The starting design is an antibody Fv that, as modelled, finds no settled position on its target, a Chthonomonas protein from the ferredoxin subunits of nitrite reductase and ring-hydroxylating dioxygenases.

Target: MQWRRVAVAQMADLLPGRGLTVSLNEERECTLFLHEGRCYAVGSLCPHQNAPLCNGYLEEGEILVCRRHGFRFSLQTGECLTIGGYGIPTYPVEIEEASGTIFVSFLDDLS

Starting Fv: VH: QVQLKQSGPGLVQPSQSLSITCTVSGFSLTDVGVHWVRQSPGKGLEWLGVIYQEGSTSYNTPFTSRLSINKDNSKSQVFFKMNSLQSNDTAIYYCARLGIDSYSKMRYWGQGTLVTVSA VL: DILLTQSPVILSVSPGERVSFSCRASQSVSNYLHWYQQRTNGSPRLLIKYISTLADGIPSRFSGSGSGTDFTLSINSVESEDIADYYCQQGLDSSLTFGAGTKLELK

Folding the sequences together gives this model.
Amino acid sequence: MQWRRVAVAQMADLLPGRGLTVSLNEERECTLFLHEGRCYAVGSLCPHQNAPLCNGYLEEGEILVCRRHGFRFSLQTGECLTIGGYGIPTYPVEIEEASGTIFVSFLDDLS
Amino acid sequence: QVQLKQSGPGLVQPSQSLSITCTVSGFSLTDVGVHWVRQSPGKGLEWLGVIYQEGSTSYNTPFTSRLSINKDNSKSQVFFKMNSLQSNDTAIYYCARLGIDSYSKMRYWGQGTLVTVSA
Amino acid sequence: DILLTQSPVILSVSPGERVSFSCRASQSVSNYLHWYQQRTNGSPRLLIKYISTLADGIPSRFSGSGSGTDFTLSINSVESEDIADYYCQQGLDSSLTFGAGTKLELK
Repeated sequence: MQWRRVAVAQMADLLPGRGLTVSLNEERECTLFLHEGRCYAVGSLCPHQNAPLCNGYLEEGEILVCRRHGFRFSLQTGECLTIGGYGIPTYPVEIEEASGTIFVSFLDDLS
Repeated sequence: QVQLKQSGPGLVQPSQSLSITCTVSGFSLTDVGVHWVRQSPGKGLEWLGVIYQEGSTSYNTPFTSRLSINKDNSKSQVFFKMNSLQSNDTAIYYCARLGIDSYSKMRYWGQGTLVTVSA
Repeated sequence: DILLTQSPVILSVSPGERVSFSCRASQSVSNYLHWYQQRTNGSPRLLIKYISTLADGIPSRFSGSGSGTDFTLSINSVESEDIADYYCQQGLDSSLTFGAGTKLELK
């Protein structure tokens, strides 16, 4: 496995409180959220029945709420705050200030 | 490499049941769900339903009363069954797979199974 | 339900010409708009994902653009192997829907 850093979007593409799903590689995607000026990258699917997290909403305290059954996830850690044993992946995000380009780093297991 | 290979009957009598087996290779059914789509002259491409990696299902509303999707993870097989076929169910039926952690697009498709419902 | 309306029904072109396919949604689909190619007797093939990103192995003569409700697939120089049906598909809601397709044929 190897860390990769990929350009996925522009800051101008983000809408506050709304998810933007982007490709990491041919198999993997993540969803970007803009919350209080900070960009987060998380997995695109709620682990319960694969509900899309881009349709979720944000609560104060950096919490993403899945609309299917109201499962709550930390944007910082990916931990499910509603039921133990559930989580979503999180990915490091870097913003290139000169261009507004959003980079996401992930551990690529495709060779 | 990822492949989905379909089998099943080509000619079905009215009111009978359709069964199609989708055998997958290059990935595990425990990692990603498998979707079913049909293509007919009257309605074009029509999403029918999905079986998710953990075994739960979701069906398009018009088909909830007569569609059943099951799988055997150890045999890498997904089983599509639809009851009470009518002539307007004549179509090509496909199994398809999305990417891992993807929810909205079908990257991989089976070869299709032509199903004809006789009069 | 989100309806996708593709136009025209048929495009007739000569090799080397630029061609564009239109897909219009009844409500915004954000960026969850994908394009498929289907050759005669073939299965649908993912062509473009998320409006404008080429799927793996798709030639660079294909491109996609648009936003919200209006989307365009373009081929900048048609080749004979591009003769096919082209479908748009939305993936915003859980009930995936497809357009009725546009047929590309040679003059």

Numbering runs sequentially along each chain, with no antibody scheme applied. Every structure and binding outcome here is a prediction, with no experiment behind it. Each mutant is built on and compared with the template, the best design so far.

The first mutant makes heavy-chain G99->P and K105->V in CDR-H3, where neither old residue has a definable contact. With this pair, predicted binding improves, and it becomes the template. P99 rests against target E27, while V105 only grazes target E29. Proline may stiffen the loop, though either substitution could be responsible.

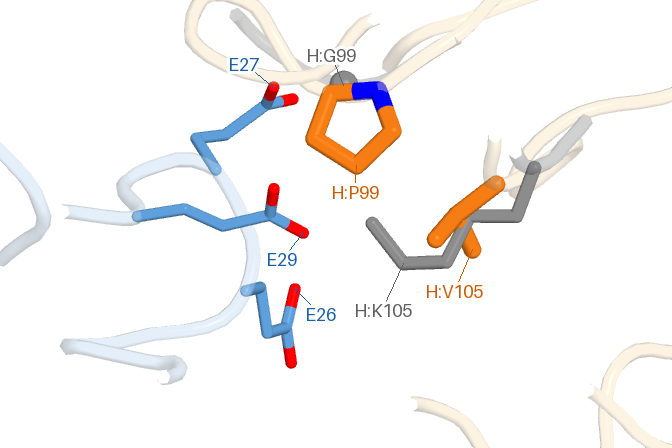
Heavy-chain G99->P and K105->V near target E26, E27 and E29, with old side chains gray, new ones orange and target residues blue. Each close-up shows one of several predicted models, with close polar atoms joined by dashes; some don't hold up in repeat predictions, and the text doesn't count them.

Heavy-chain D101->T removes a salt bridge to target R28, and light-chain L92->Y replaces a residue with no stable contact. The short version: likely worse binding. The Fv no longer docks convincingly, plausibly for want of that charge pair.

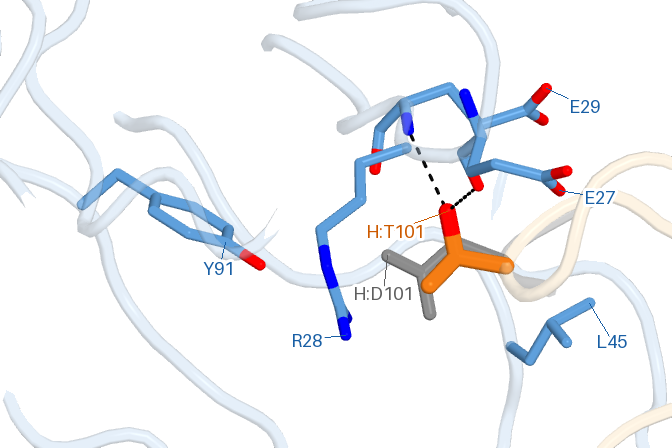
Heavy-chain D101->T near target E27, R28 and E29.

Next are light-chain S30->N, Y32->Q and S94->E. S30 brushes target R18, Y32 hydrogen-bonds to target T21 and lies against C54, and S94 has no steady partner. The predicted effect is favorable, and all three are kept. N30 bonds to the target G19 backbone, Q32 retains both partners, and E94 forms a salt bridge with target R68. The added polar contacts probably explain the gain.

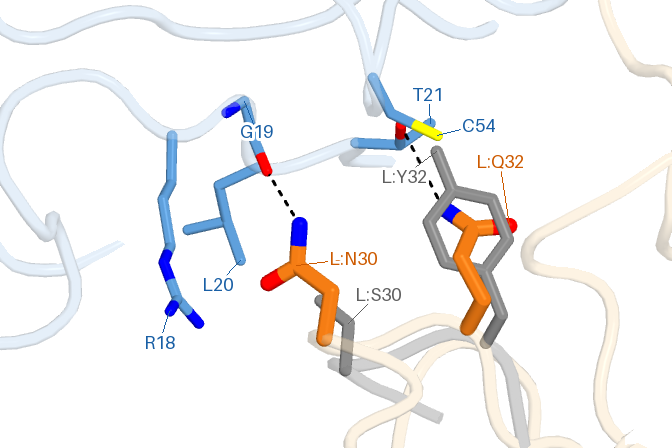
Light-chain Y32->Q and S30->N near target R18, G19, T21 and C54.

Heavy-chain R97 pairs with target E27, while light-chain D93 and E94 engage target N55 and R68. Introduce R97->G, D93->G and E94->T and you get a steep decline in predicted binding. No reliable pose remains, perhaps because two salt bridges go just as glycines loosen both CDR3 loops.

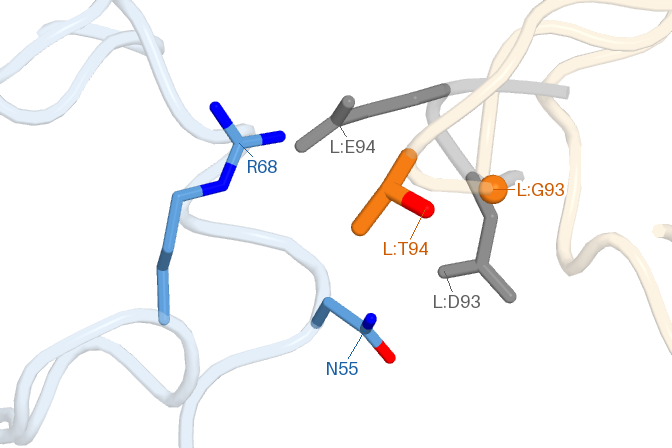
Light-chain E94->T and D93->G near target N55 and R68.

Heavy-chain R97->K and Y108->M change two partners of target E27, and light-chain K49->L changes a framework residue hydrogen-bonded to target S23. Together they presumably make the binder far inferior to the template. K97 keeps the salt bridge, but M108 and L49 cannot make the old hydrogen bonds. Heavy-chain D101 also loses its bridge to target R28, and a few new contacts elsewhere apparently fail to compensate.

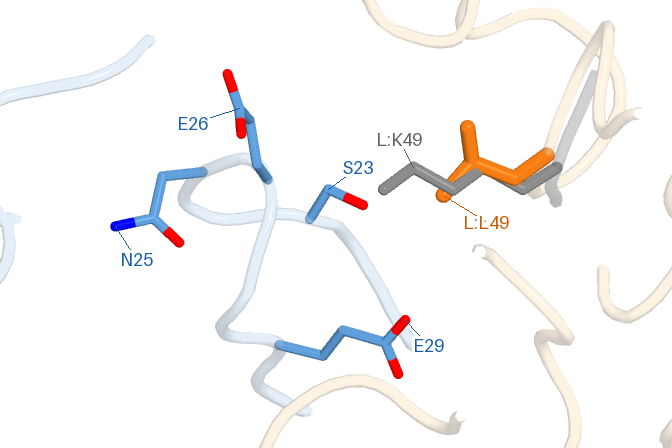
Light-chain K49->L near target S23 and E29.

Now take heavy-chain S102->R and Y103->W with light-chain N30->F. S102 bonds to target E29, Y103 covers target L45, P52 and C54, and N30 holds the target G19 backbone. The computed consequence is much worse binding. The docking becomes uncertain, suggesting that at least one site cannot take the extra bulk.

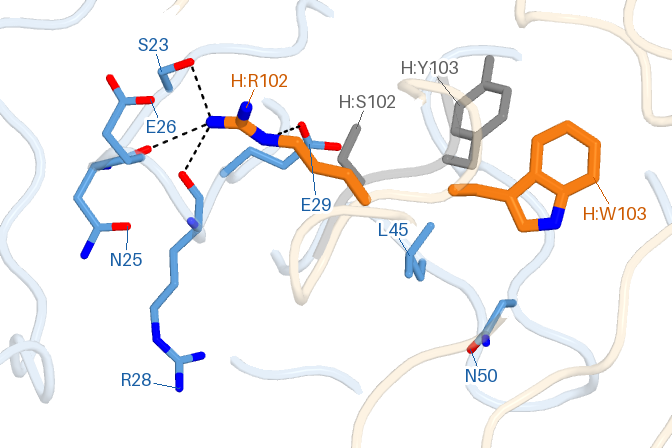
Heavy-chain S102->R and Y103->W near target E29, L45 and N50.

Heavy-chain I100 grips target E27 through its backbone, and heavy-chain R107 pairs with target E26. With I100->T and R107->K, predicted binding weakens. Both interactions survive and T100 even adds a hydrogen bond, so the contacts don't explain the drop.

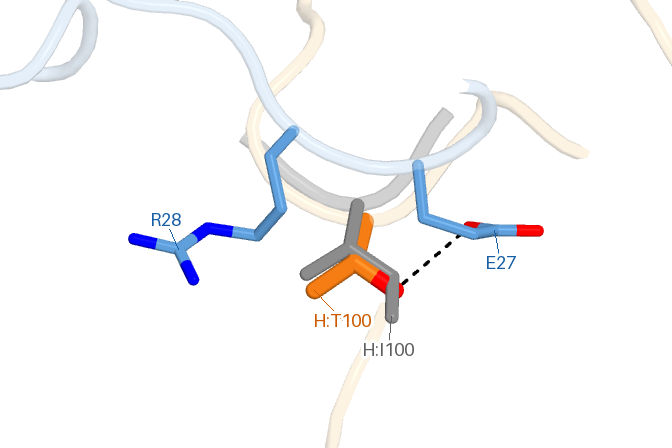
Heavy-chain I100->T near target E27 and R28.

Heavy-chain Y52->F removes the hydroxyl from a CDR-H2 ring lying against target N50. In short: likely better binding, and a new template. F52 touches target Q49 as well, although heavy-chain Y103 slips off target L45 and C54. The hydroxyl has no evident target partner, so removing it may spare a desolvation cost.

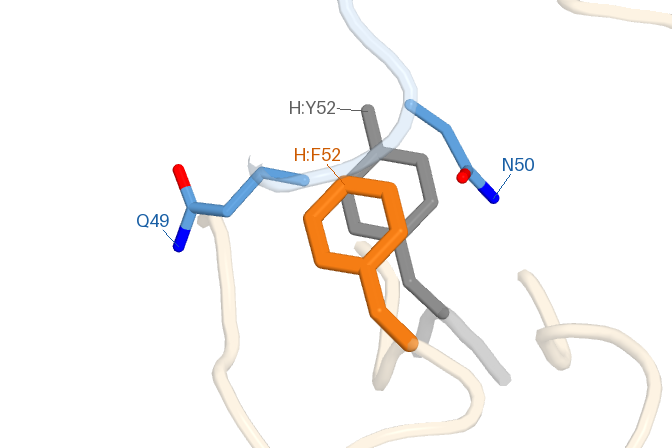
Heavy-chain Y52->F near target Q49 and N50.

Heavy-chain F52->Y, I100->K and D101->T alter the ring beside target N50 and the stretch gripping target E27 through E29. The modelled effect is strongly unfavorable. K100 keeps its backbone bonds and T101 gains hydrogen bonds, but the bridge to target R28 and the Q49 contact disappear. Both mutants carrying T101 so far lose, which suggests the aspartate's charge matters.

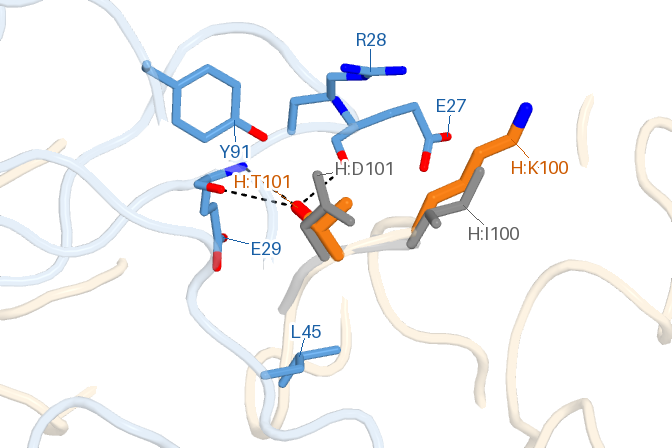
Heavy-chain D101->T and I100->K near target E27, R28 and E29.

Heavy-chain E54 skims target Q49, and light-chain L92 skims target P52, C54 and N55. Introduce E54->D and L92->Y and you get an improvement in predicted binding, so both stay. D54 hydrogen-bonds to target N50, while Y92 lies against target N55 and bonds to it through its backbone. Firming up these loose contacts probably helps, and Y92 now looks an unlikely cause of the earlier loss.

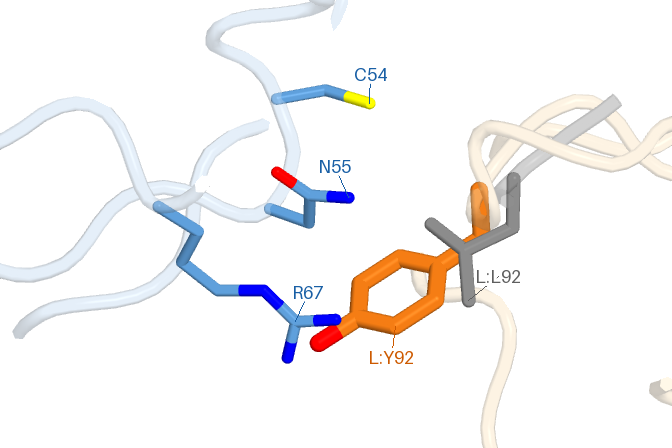
Light-chain L92->Y near target C54, N55 and R67.

Heavy-chain G33->H adds a side chain at a CDR-H1 position with no lasting contact. It presumably leaves the binder about on par with the template, and is not adopted. H33 reaches target L45, but heavy-chain I100 loses packing against target E27 and R28, possibly cancelling the benefit.

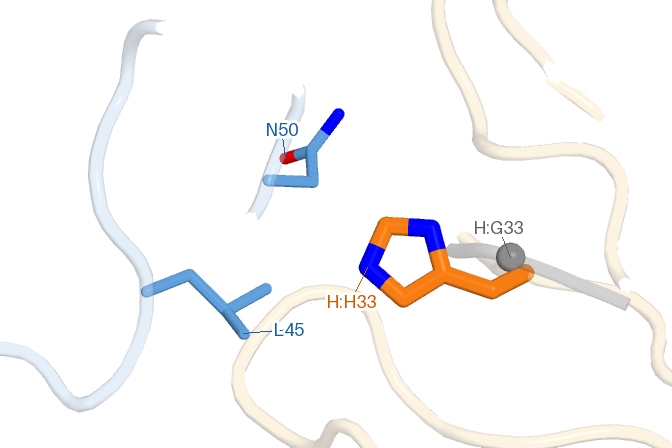
Heavy-chain G33->H near target L45 and N50.

Heavy-chain G33->H returns alongside heavy-chain I100->K and light-chain S28->H. I100 lies along target E27 and R28, and S28 just reaches target R18. The computed result is better binding, and all three enter the template. H33 meets target L45, K100 largely leaves the interface, and H28 nestles against R18 with a hydrogen bond. That firmer hold on R18 is a plausible cause, though no mutant isolates it.

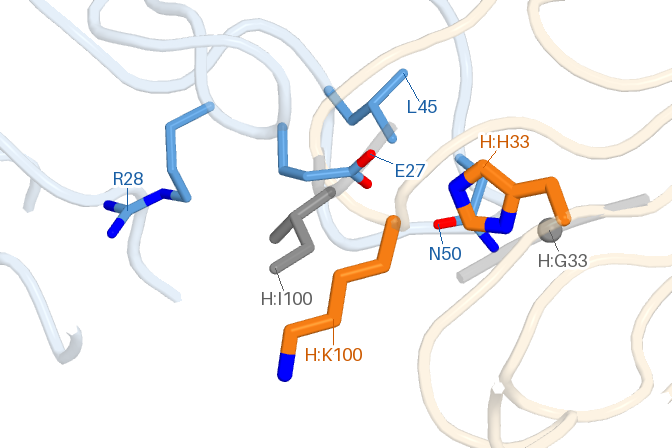
Heavy-chain I100->K and G33->H near target E27, R28 and L45.

Light-chain D56 sits near the like-charged target E26, while light-chain Y92 and, faintly, D93 touch target N55. With D56->R, Y92->T and D93->T, expected binding weakens. R56 removes the repulsion but forms no salt bridge, and T92 keeps only the backbone bond. The lost ring packing may outweigh any electrostatic relief.

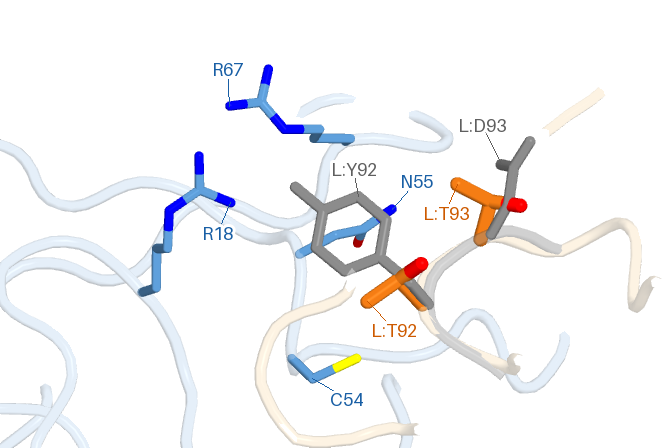
Light-chain Y92->T and D93->T near target C54 and N55.

Heavy-chain S56->N and S102->T come with light-chain K49->T. S56 grazes target N50, while S102 and K49 hydrogen-bond to target E29 and S23. The short version: likely much worse binding. Both bonds vanish, which probably accounts for it. Threonine at 102 still has a hydroxyl, but its branching may misdirect it.

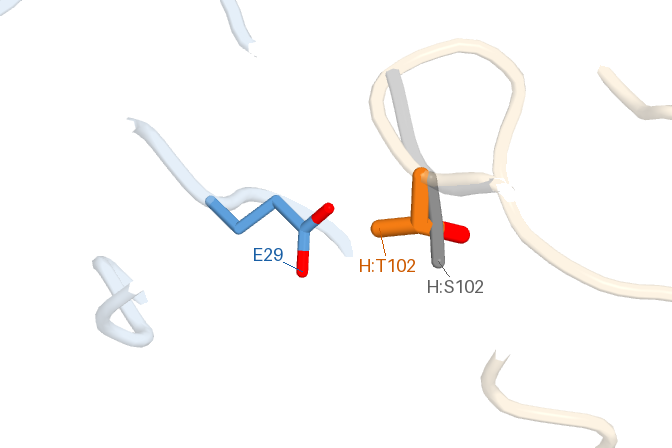
Heavy-chain S102->T beside target E29.

Light-chain N31->R and E94->D change a residue bonded to the target T21 backbone and another lying across target P52 and R68. The predicted effect is sharply unfavorable. R31 loses the bond, D94 keeps the salt bridge without the packing, and light-chain N30 drops its bonds to target R18 and C54. A disturbed CDR-L1 and a shorter acid could both contribute.

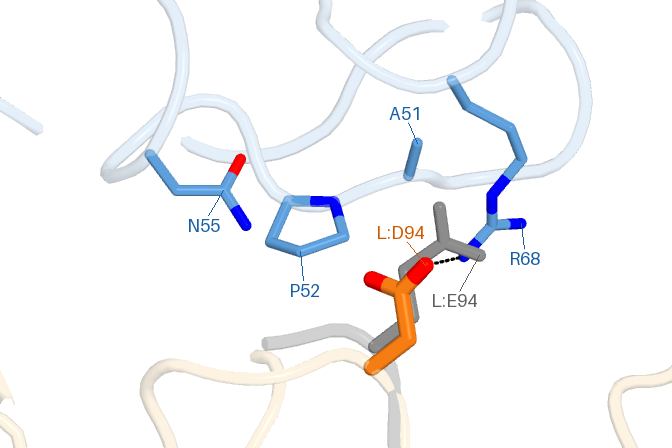
Light-chain E94->D near target P52 and R68.

Heavy-chain R97 still bridges to target E27, while heavy-chain R107 now only brushes target E26. Introduce R97->Y and R107->H and you get a large decline in modelled binding. H107 keeps the faint contact but Y97 has no steady one, so the lost salt bridge is the likelier cause.

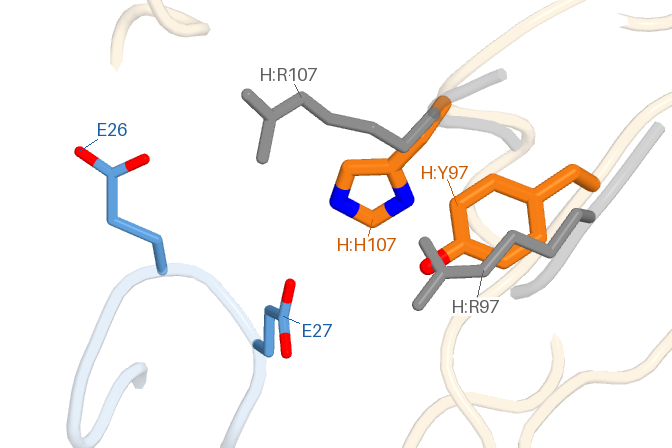
Heavy-chain R97->Y and R107->H near target E26 and E27.

Heavy-chain F52->N with light-chain Q32->H and Y92->W changes partners of target N50, T21 and N55, respectively. These presumably make the binder far inferior to the template. All three keep those partners and W92 spreads onto target R18 and C54, but light-chain N30 loses its hold on both. The larger rings may be crowding out well-placed hydrogen bonds.

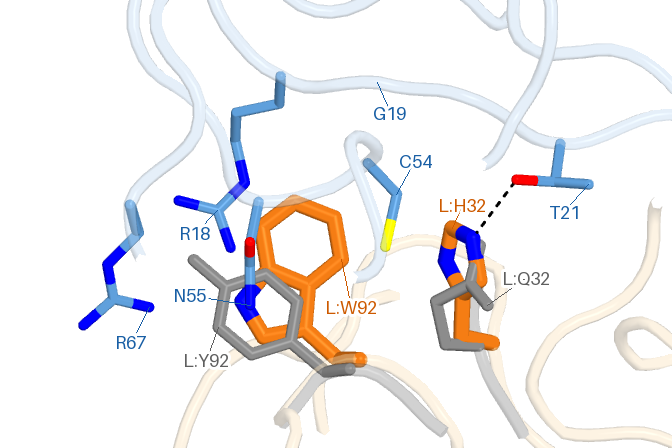
Light-chain Y92->W and Q32->H near target R18, T21, C54 and N55.

The best design overall is the template that took on heavy-chain H33 and K100 with light-chain H28. It also carries heavy-chain F52, D54, P99 and V105 and light-chain N30, Q32, Y92 and E94, and is predicted to bind far better than the start, with a well-defined interface.

Final Fv: VH: QVQLKQSGPGLVQPSQSLSITCTVSGFSLTDVHVHWVRQSPGKGLEWLGVIFQDGSTSYNTPFTSRLSINKDNSKSQVFFKMNSLQSNDTAIYYCARLPKDSYSVMRYWGQGTLVTVSA VL: DILLTQSPVILSVSPGERVSFSCRASQHVNNQLHWYQQRTNGSPRLLIKYISTLADGIPSRFSGSGSGTDFTLSINSVESEDIADYYCQQGYDESLTFGAGTKLELK

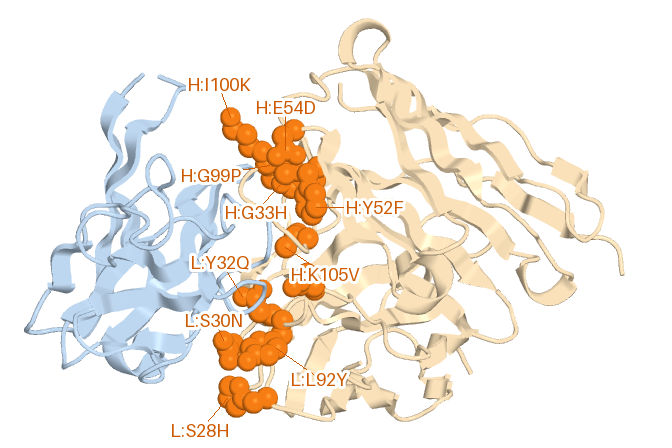
The final complex, with the target pale blue, the binder pale orange and side chains that differ from the start as orange spheres.

The predictions favor matched charges and short polar side chains, supported by a few rings. On the heavy chain, that means R97 for target E27, D101 for target R28 and a small hydroxyl at S102 for target E29. Heavy-chain F52 and D54 meet target N50, while H33 and Y103 cover target L45.

On the light chain, they favor polar H28, N30, N31 and Q32 along target R18 through T21, K49 for target S23, Y92 against target N55, and a full-length glutamate at 94 for target R68. Most of this evidence comes from combined substitutions, but it argues against removing those salt bridges, assuming conservative swaps are free, or adding bulk around light-chain 30 to 32 and heavy-chain 102 and 103.